# Editing a nanobody against a DUF1344 protein

The target is a DUF1344 domain-containing protein from Phyllobacteriaceae, possibly just one domain of it. Its binding site spans strands carrying E28 to D31 and G42 to I44, along with nearby loops, including D68 to T72.

Target sequence: MKKTLATAAALLALVGSAYAATVAGKIEAIDPATKSITLDDGKIYQLPPEASLTHLKVGAKVNVTVDDKTGTVTSIAKGS

Starting nanobody: QVQLQESGGGLVQPGGSLRLSCAASGSISSINVMGWYRQTPGNQRELVATITSSGTPNYADSLKGRFTISRENAENTVYLQMNSLKPEDTAIYYCKYTGGYNALNSPSYWGQGTQVTVSS

Folding the sequences together gives this model.
């Protein structure tokens, strides 16, 4: 059974928000204490409390979808 | 808005140790990430290690075990302890600061770099 958050990503849909933007990047930091990741684009991305970080690794390429009102991640998918 | 002051680089023999320091000053956010990157001529900067303001360290896989990142929150200073240094570790080491709460407000700043040379 796959992790629901990553596989249920509404990458191009507005899941729980009015606007969303997708950013590609390589993970440089993962902080379970704050539920955040930092990408090589130089930005910190806040994940919602229900999100799982267990499949993420520093150095991995990801596509992150962000609510442009709150700056909070709505989905994370593996990048190419 | 944020200034970074790096120190601790220099010339060291193989097998030796160095401790790099990077002090951040200015408009420091409560949530931030500081880290060390390195660059050799003709190559892109590569991640060495990061540490979050909560104290969570992250390391590049190739460097695990020899390098330790730590921070002193009272002075917004991060350290990179480099042990068992090899000639392949010769590079310019850059400090990076990323602050802010989320992607809408997460400015990044780079230090000027400090040279580390591992050679007999």
């Amino acid at each position: 059974m796959k992790k629901t958050l990553a596989t249920a990503a509404a990458l191009l849909a507005l899941v729980g928000s009015a606007y969303a933007a997708t950013v590609a990047g390589k993970i440089e930091a993962i902080d379970p204490a704050t539920k955040s990741i930092t990408l090589d684009d130089g930005k910190i991305y806040q994940l919602p409390p229900e999100a799982s970080l267990t499949h993420l690794k520093v150095g991995a390429k990801v596509n992150v979808t962000v609510d442009d009102k709150t700056g909070t991640v709505t989905s994370i998918a593996k990048g190419s | 808005q944020v200034q970074l002051q790096e120190s601790g680089g220099g010339l060291v023999q193989p097998g030796g140790s160095l401790r790099l320091s990077c002090a951040a000053s200015g408009s420091i956010s409560s949530i931030n990430v500081m880290g060390w990157y390195r660059q050799t001529p003709g190559n892109q900067r590569e991640l060495v290690a990061t540490i979050t303001s909560s104290g969570t360290p992250n390391y590049a896989d190739s460097l695990k075990g020899r390098f330790t990142i730590s921070r002193e929150n009272a002075e917004n200073t991060v350290y990179l302890q480099m042990n068992s240094l090899k000639p392949e570790d010769t590079a310019i080491y850059y400090c990076k600061y990323t602050g802010g709460y989320n992607a809408l407000n997460s400015p990044s700043y780079w230090g000027q770099g400090t040279q580390v040379t591992v050679s007999s």

Residues are numbered sequentially along each chain, without an antibody numbering scheme. All structures and outcomes here come from computational predictions of the interface, not from measurement. Each step edits the working design, the best so far, and is compared with it.

## Step 1: T98→I and L104→K

In the binder's CDR3, T98 packs on target K43 and I44, and L104 on target T70 and G71. What these edits do to predicted binding is strengthen it, and both are carried forward.

I98 extends its packing to target G42, and K104 hydrogen-bonds to the backbone of target D68, although binder S106 stops packing on I44. Either the larger nonpolar surface or the new hydrogen bond could explain the gain.

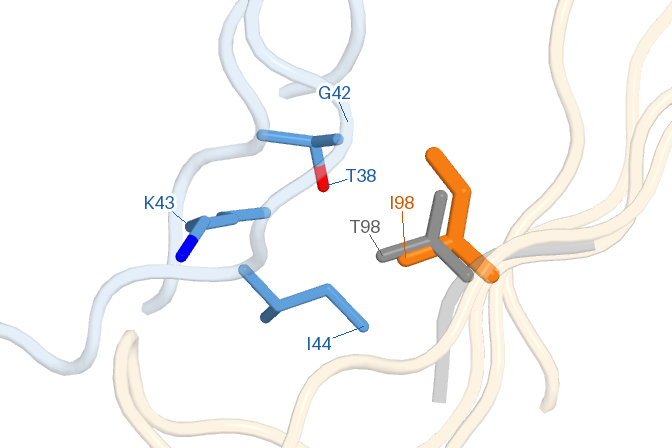
T98→I beside target T38, G42, K43 and I44, with the old side chain gray, the new one orange and the target blue. Each close-up shows one of several predicted models, with close polar atoms joined by dashes; the text follows the consensus of the predictions, so the two can differ.

## Step 2: T52→K, T56→I and A103→L

In CDR2, T52 hydrogen-bonds to target D31, while T56 grazes target I30 to P32. A103, in CDR3, packs on target Y45. Our model estimates that these edits greatly diminish binding.

No reliable pose emerges. Lysine could pair with aspartate, but may be too long to replace threonine's close hydrogen bond.

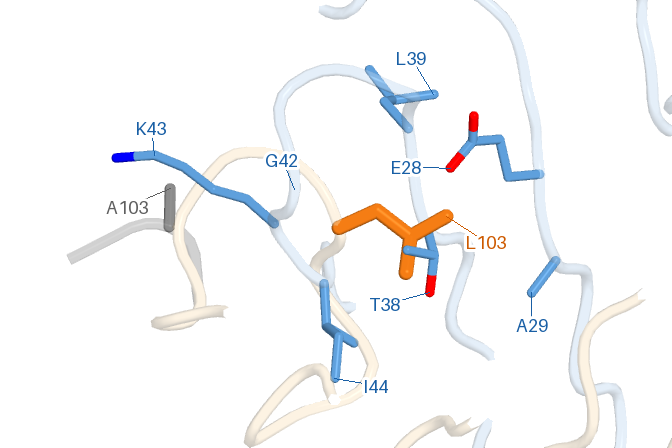
A103→L, overlaid on the earlier design's pose, with target E28, A29, T38 and G42 to I44.

## Step 3: T52→K, G100→M and K104→R

Binder T52 bonds to target D31, G100 brushes target I44, and K104 bonds to the backbone of target D68. This variant is predicted to bind far more loosely.

Its placement is uncertain. T52→K recurs from step 2, which makes it a suspect, though it is never tested alone.

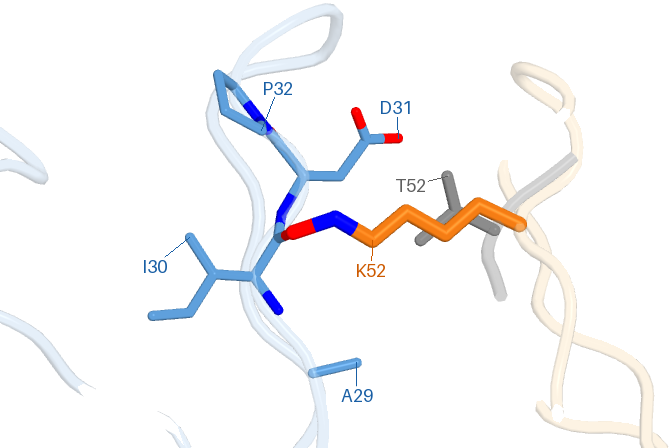
T52→K beside target A29, I30, D31 and P32.

## Step 4: I31→H, G100→A and N105→H

Binder I31, in CDR1, and N105, in CDR3, have no lasting target contact, and G100 only skims target I44. The predicted effect is stronger binding, so all three edits join the working design.

H31 packs on target T34 and A100 on target I44, while H105 stays free. Binder K104 and S108 gain packing as A103 and S106 lose some. The histidine ring and alanine methyl plausibly fill unused space.

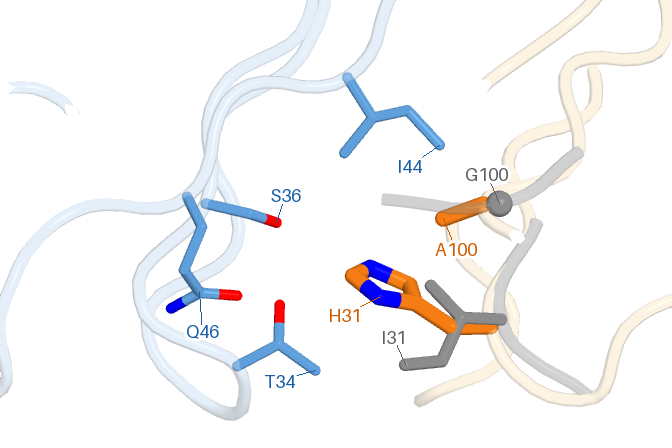
I31→H and G100→A with target T34, S36, I44 and Q46.

## Step 5: N32→R, S54→W and Y59→I

Binder S54 hydrogen-bonds to target D31, while N32 and Y59 lightly touch target I44 and V58, respectively. Our model estimates a steep loss of binding.

The complex cannot be placed with confidence. Tryptophan removes a hydroxyl suited to aspartate and adds considerable bulk, which may contribute.

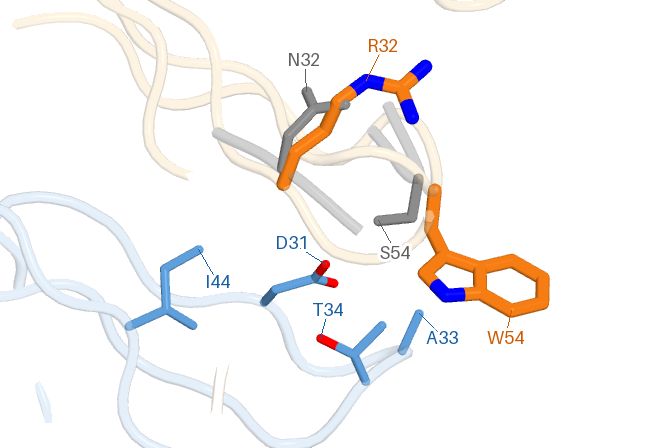
S54→W and N32→R with target D31, A33, T34 and I44.

## Step 6: T50→W and T56→R

In CDR2, T50 packs on target E28 and hydrogen-bonds to its backbone, and T56 bonds to target D31. With these edits, the nanobody is expected to hold the target far more loosely.

No dependable pose results. Both edits replace a short hydroxyl side chain with a large one, probably a poor fit so close to the target strand.

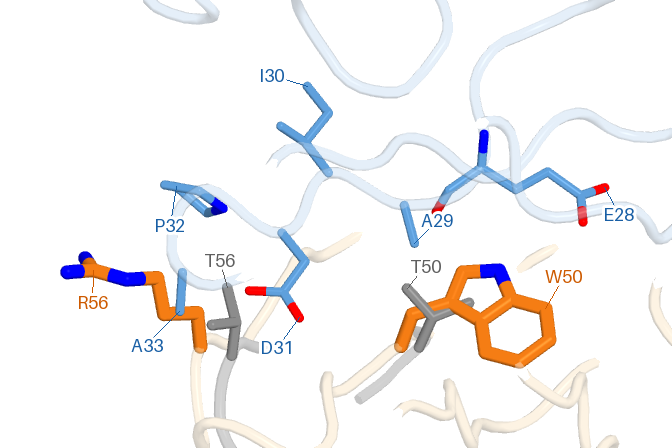
T50→W and T56→R along target E28 to A33.

## Step 7: H31→I, I98→F and K104→Y

Binder H31 packs on target T34, and I98 on target G42 to I44. K104 bonds to the backbone of target D68 and K69 and packs on K69 and T70. What these edits do to modelled binding is weaken it.

I31 only grazes target I44, F98 shifts to target E28, T38 and G42, and Y104 has no stable contact. Losing the lysine's hydrogen bonds and the isoleucine's fit may outweigh the new packing.

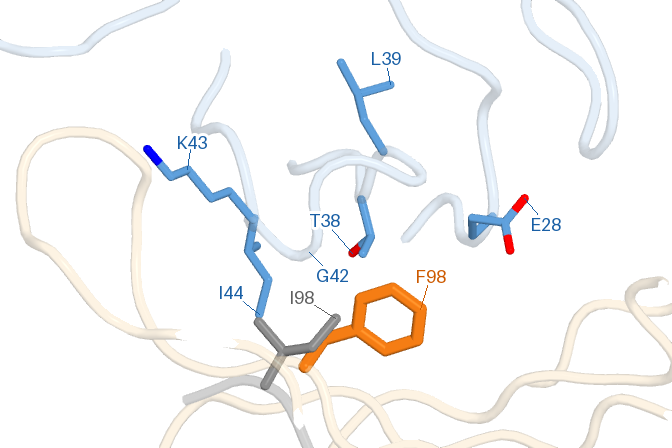
I98→F among target E28, T38, L39 and G42 to I44.

## Step 8: T50→G and S54→T

Binder T50 bonds to the backbone of target E28, and S54 to target D31. Our model estimates that this pair sharply reduces binding.

T54 keeps the D31 bond and adds packing on target A33, whereas G50 loses steady contact. The missing T50 side chain is therefore the likelier cause.

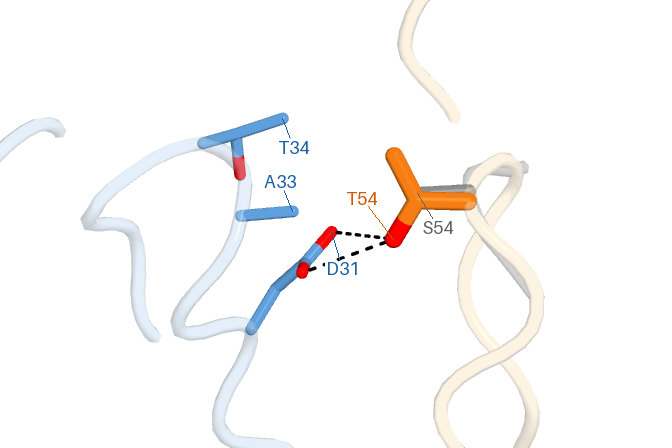
S54→T beside target D31, A33 and T34.

## Step 9: S54→F and S106→L

Both binder serines make hydrogen bonds, S54 to target D31 and S106 to the backbone of target I44. The variant is predicted to bind much less tightly.

F54 packs on target A33 and T34, L106 makes no lasting contact, and binder K104 loses its bond to target D68. Nonpolar packing appears to be a poor exchange for these hydrogen bonds.

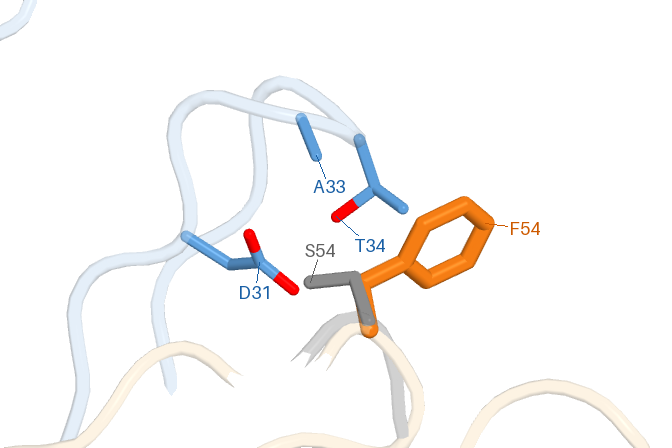
S54→F beside target D31, A33 and T34.

## Step 10: T50→D, T56→I, N58→S and K96→R

Binder T50 and T56 bond to target E28 and D31, respectively. N58, also in CDR2, bonds to the backbone of target I30 and packs on A29 and V58. K96, in CDR3, brushes target E28 and G42. The computed effect is much weaker binding.

The pose is unresolved. Aspartate may be repelled by target E28, and the other CDR2 edits may disrupt further hydrogen bonds.

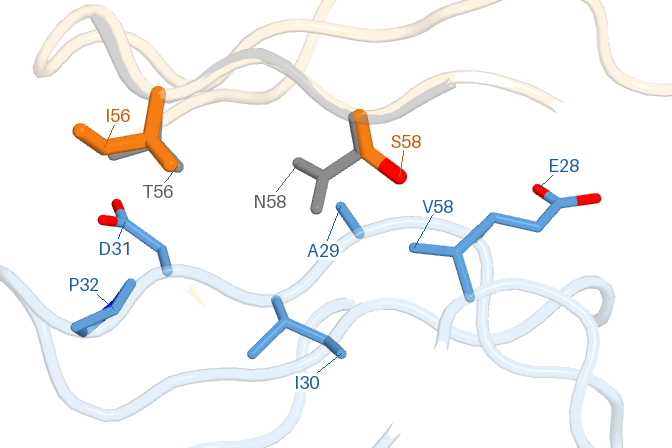
N58→S and T56→I, overlaid on the earlier design's pose, with target E28 to P32 and V58.

## Step 11: T56→S, G99→S, A100→I and K104→R

Binder T56 bonds to target D31, G99 skims target I44, A100 packs on it, and K104 holds the target's D68 to T70 loop. Our model estimates a large drop in binding.

No trustworthy pose is found, so the cause is unclear. As in step 3, a bulky residue at 100 accompanies arginine at 104, and either could crowd CDR3.

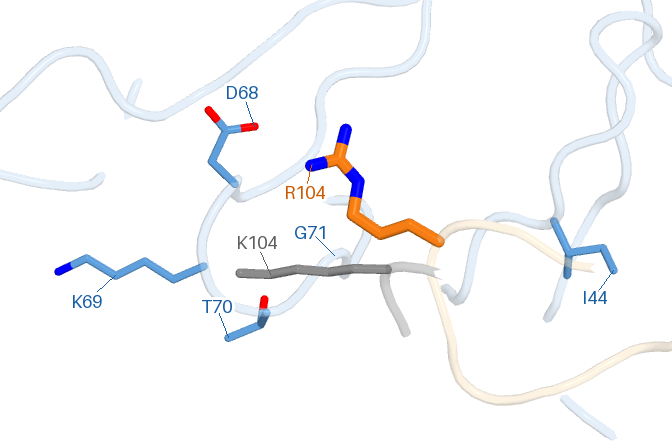
K104→R with target I44 and D68 to G71.

## Step 12: I98→S and A103→V

Binder I98 covers target G42 to I44, and A103 packs on target G71. This variant is expected to bind more loosely.

S98 bonds to the backbone of target G42 and still touches I44, but leaves K43. V103 packs on target T70, which binder K104 stops packing on. Binder K96 gains a salt bridge with target E28, yet the new polar contacts apparently cannot make up for isoleucine's packing.

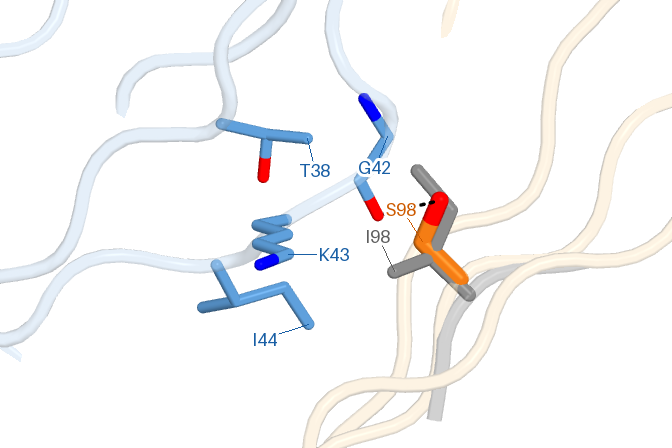
I98→S beside target T38 and G42 to I44.

## Step 13: T56→S, Y101→R, A103→V and P107→E

Binder T56 bonds to target D31 and A103 packs on target G71, while Y101 and P107, in CDR3, have no steady partner. What these edits do to predicted binding is strengthen it, and all four are carried forward.

S56 keeps the bond and also packs on D31, V103 stays on G71, and R101 and E107 remain free. Binder H31 gains packing on target I44, but these modest shifts do not clearly explain the improvement. T56→S and A103→V are evidently tolerated here, which points toward their companion edits in steps 11 and 12.

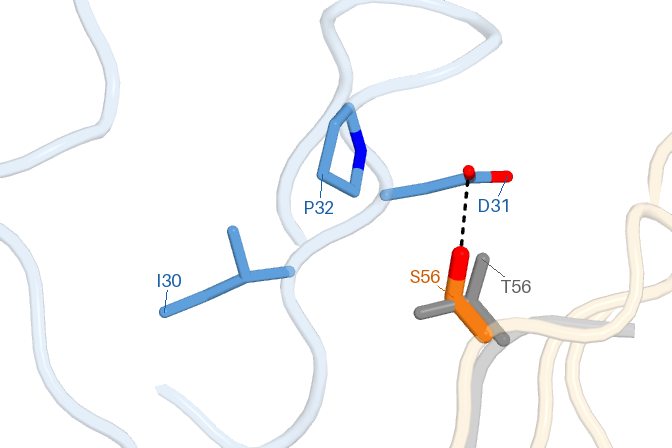
T56→S beside target I30, D31 and P32.

## Step 14: N58→V, I98→N, K104→Y and S106→D

Binder N58, K104 and S106 bond to the target backbone at I30, D68/K69 and I44, respectively, and I98 packs on target G42 to I44. Our model estimates that binding falls steeply.

There is no convincing pose, perhaps because anchors in both CDR2 and CDR3 change at once.

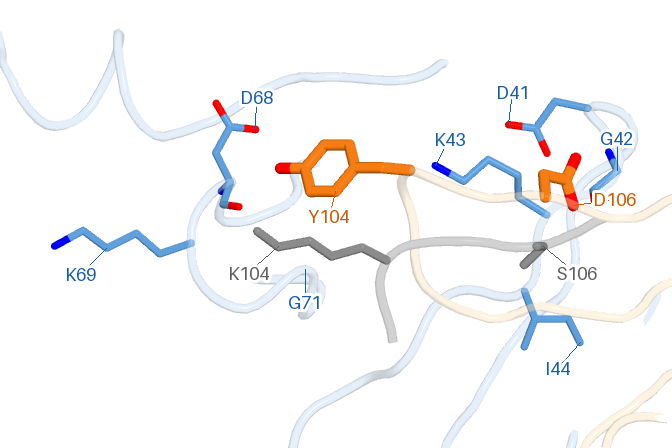
K104→Y and S106→D, overlaid on the earlier design's pose, with target D41 to I44, D68, K69 and G71.

## Step 15: G99→Y, K104→E and S108→A

In CDR3, G99 and S108 graze target I44 and G42, respectively, while K104 holds the target's D68 to G71 loop. The prediction is far looser binding.

Y99 only brushes target G42, E104 and A108 have no stable contact, and binder H31 and I98 lose their packing on target I44. Glutamate cannot donate lysine's side-chain hydrogen bonds and may be repelled by target D68.

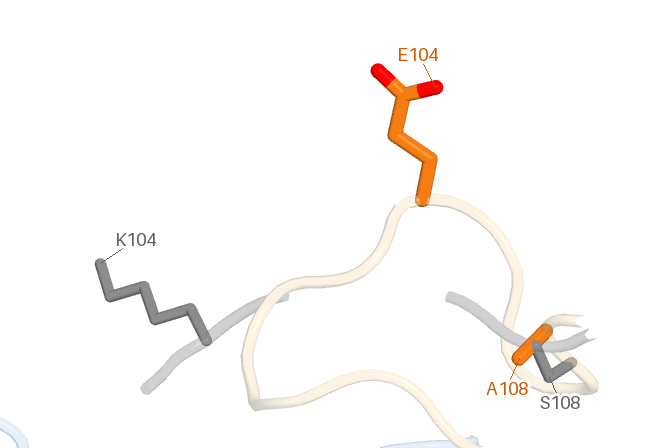
K104→E and S108→A, with the earlier binder overlaid on the variant's pose.

## Step 16: N32→L, T50→R and S54→N

Binder N32 skims target I44, T50 bonds to the backbone of target E28, and S54 bonds to target D31. These edits greatly weaken computed binding.

The pose is again uncertain. Arginine complements E28 in charge, but probably cannot reproduce threonine's short reach to the backbone.

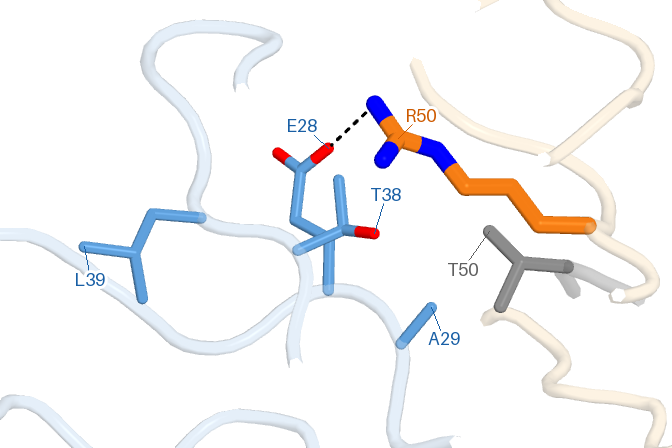
T50→R beside target E28, A29, T38 and L39.

## The resulting design

The best design is the one from step 13, combining the edits of steps 1, 4 and 13. It is predicted to bind far better than the starting nanobody, with a confidently modelled interface.

Final sequence: QVQLQESGGGLVQPGGSLRLSCAASGSISSHNVMGWYRQTPGNQRELVATITSSGSPNYADSLKGRFTISRENAENTVYLQMNSLKPEDTAIYYCKYIGARNVKHSESYWGQGTQVTVSS

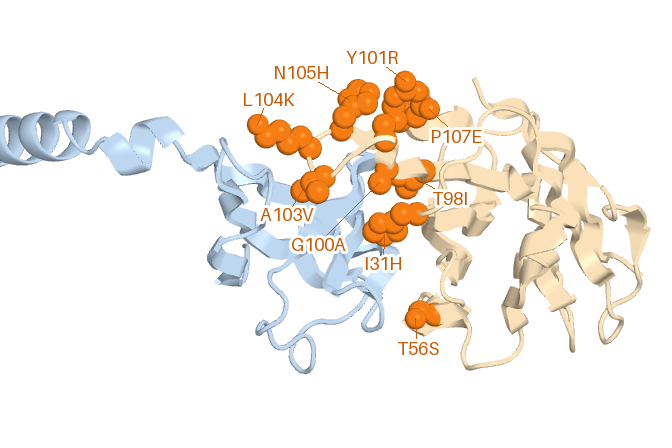
The whole final complex, with the target pale blue, the binder pale orange and side chains that differ from the start as orange spheres.

## What this target wants

Along target E28 to D31, the predictions favor compact polar side chains. Binder T52, S54 and S56 hydrogen-bond to D31, T50 and N58 reach the strand's backbone, and framework Y37 bonds to E28. Every variant that replaces T50 or puts a long, charged residue in CDR2 fares far worse.

Around target G42 to I44, they favor moderate nonpolar packing from binder I98 and V33, beside a backbone hydrogen bond from S106. Binder H31 also packs on target T34 and I44 and bonds to S36. At the target's D68 to G71 loop, they favor lysine at binder 104, with a small nonpolar residue at 103.

Because the edits come in groups, individual preferences remain inferences. The predictions argue against bulk at binder 54, 99 and 100, against replacing I98 or K104, and against trading short hydrogen-bonding side chains for extra size or charge.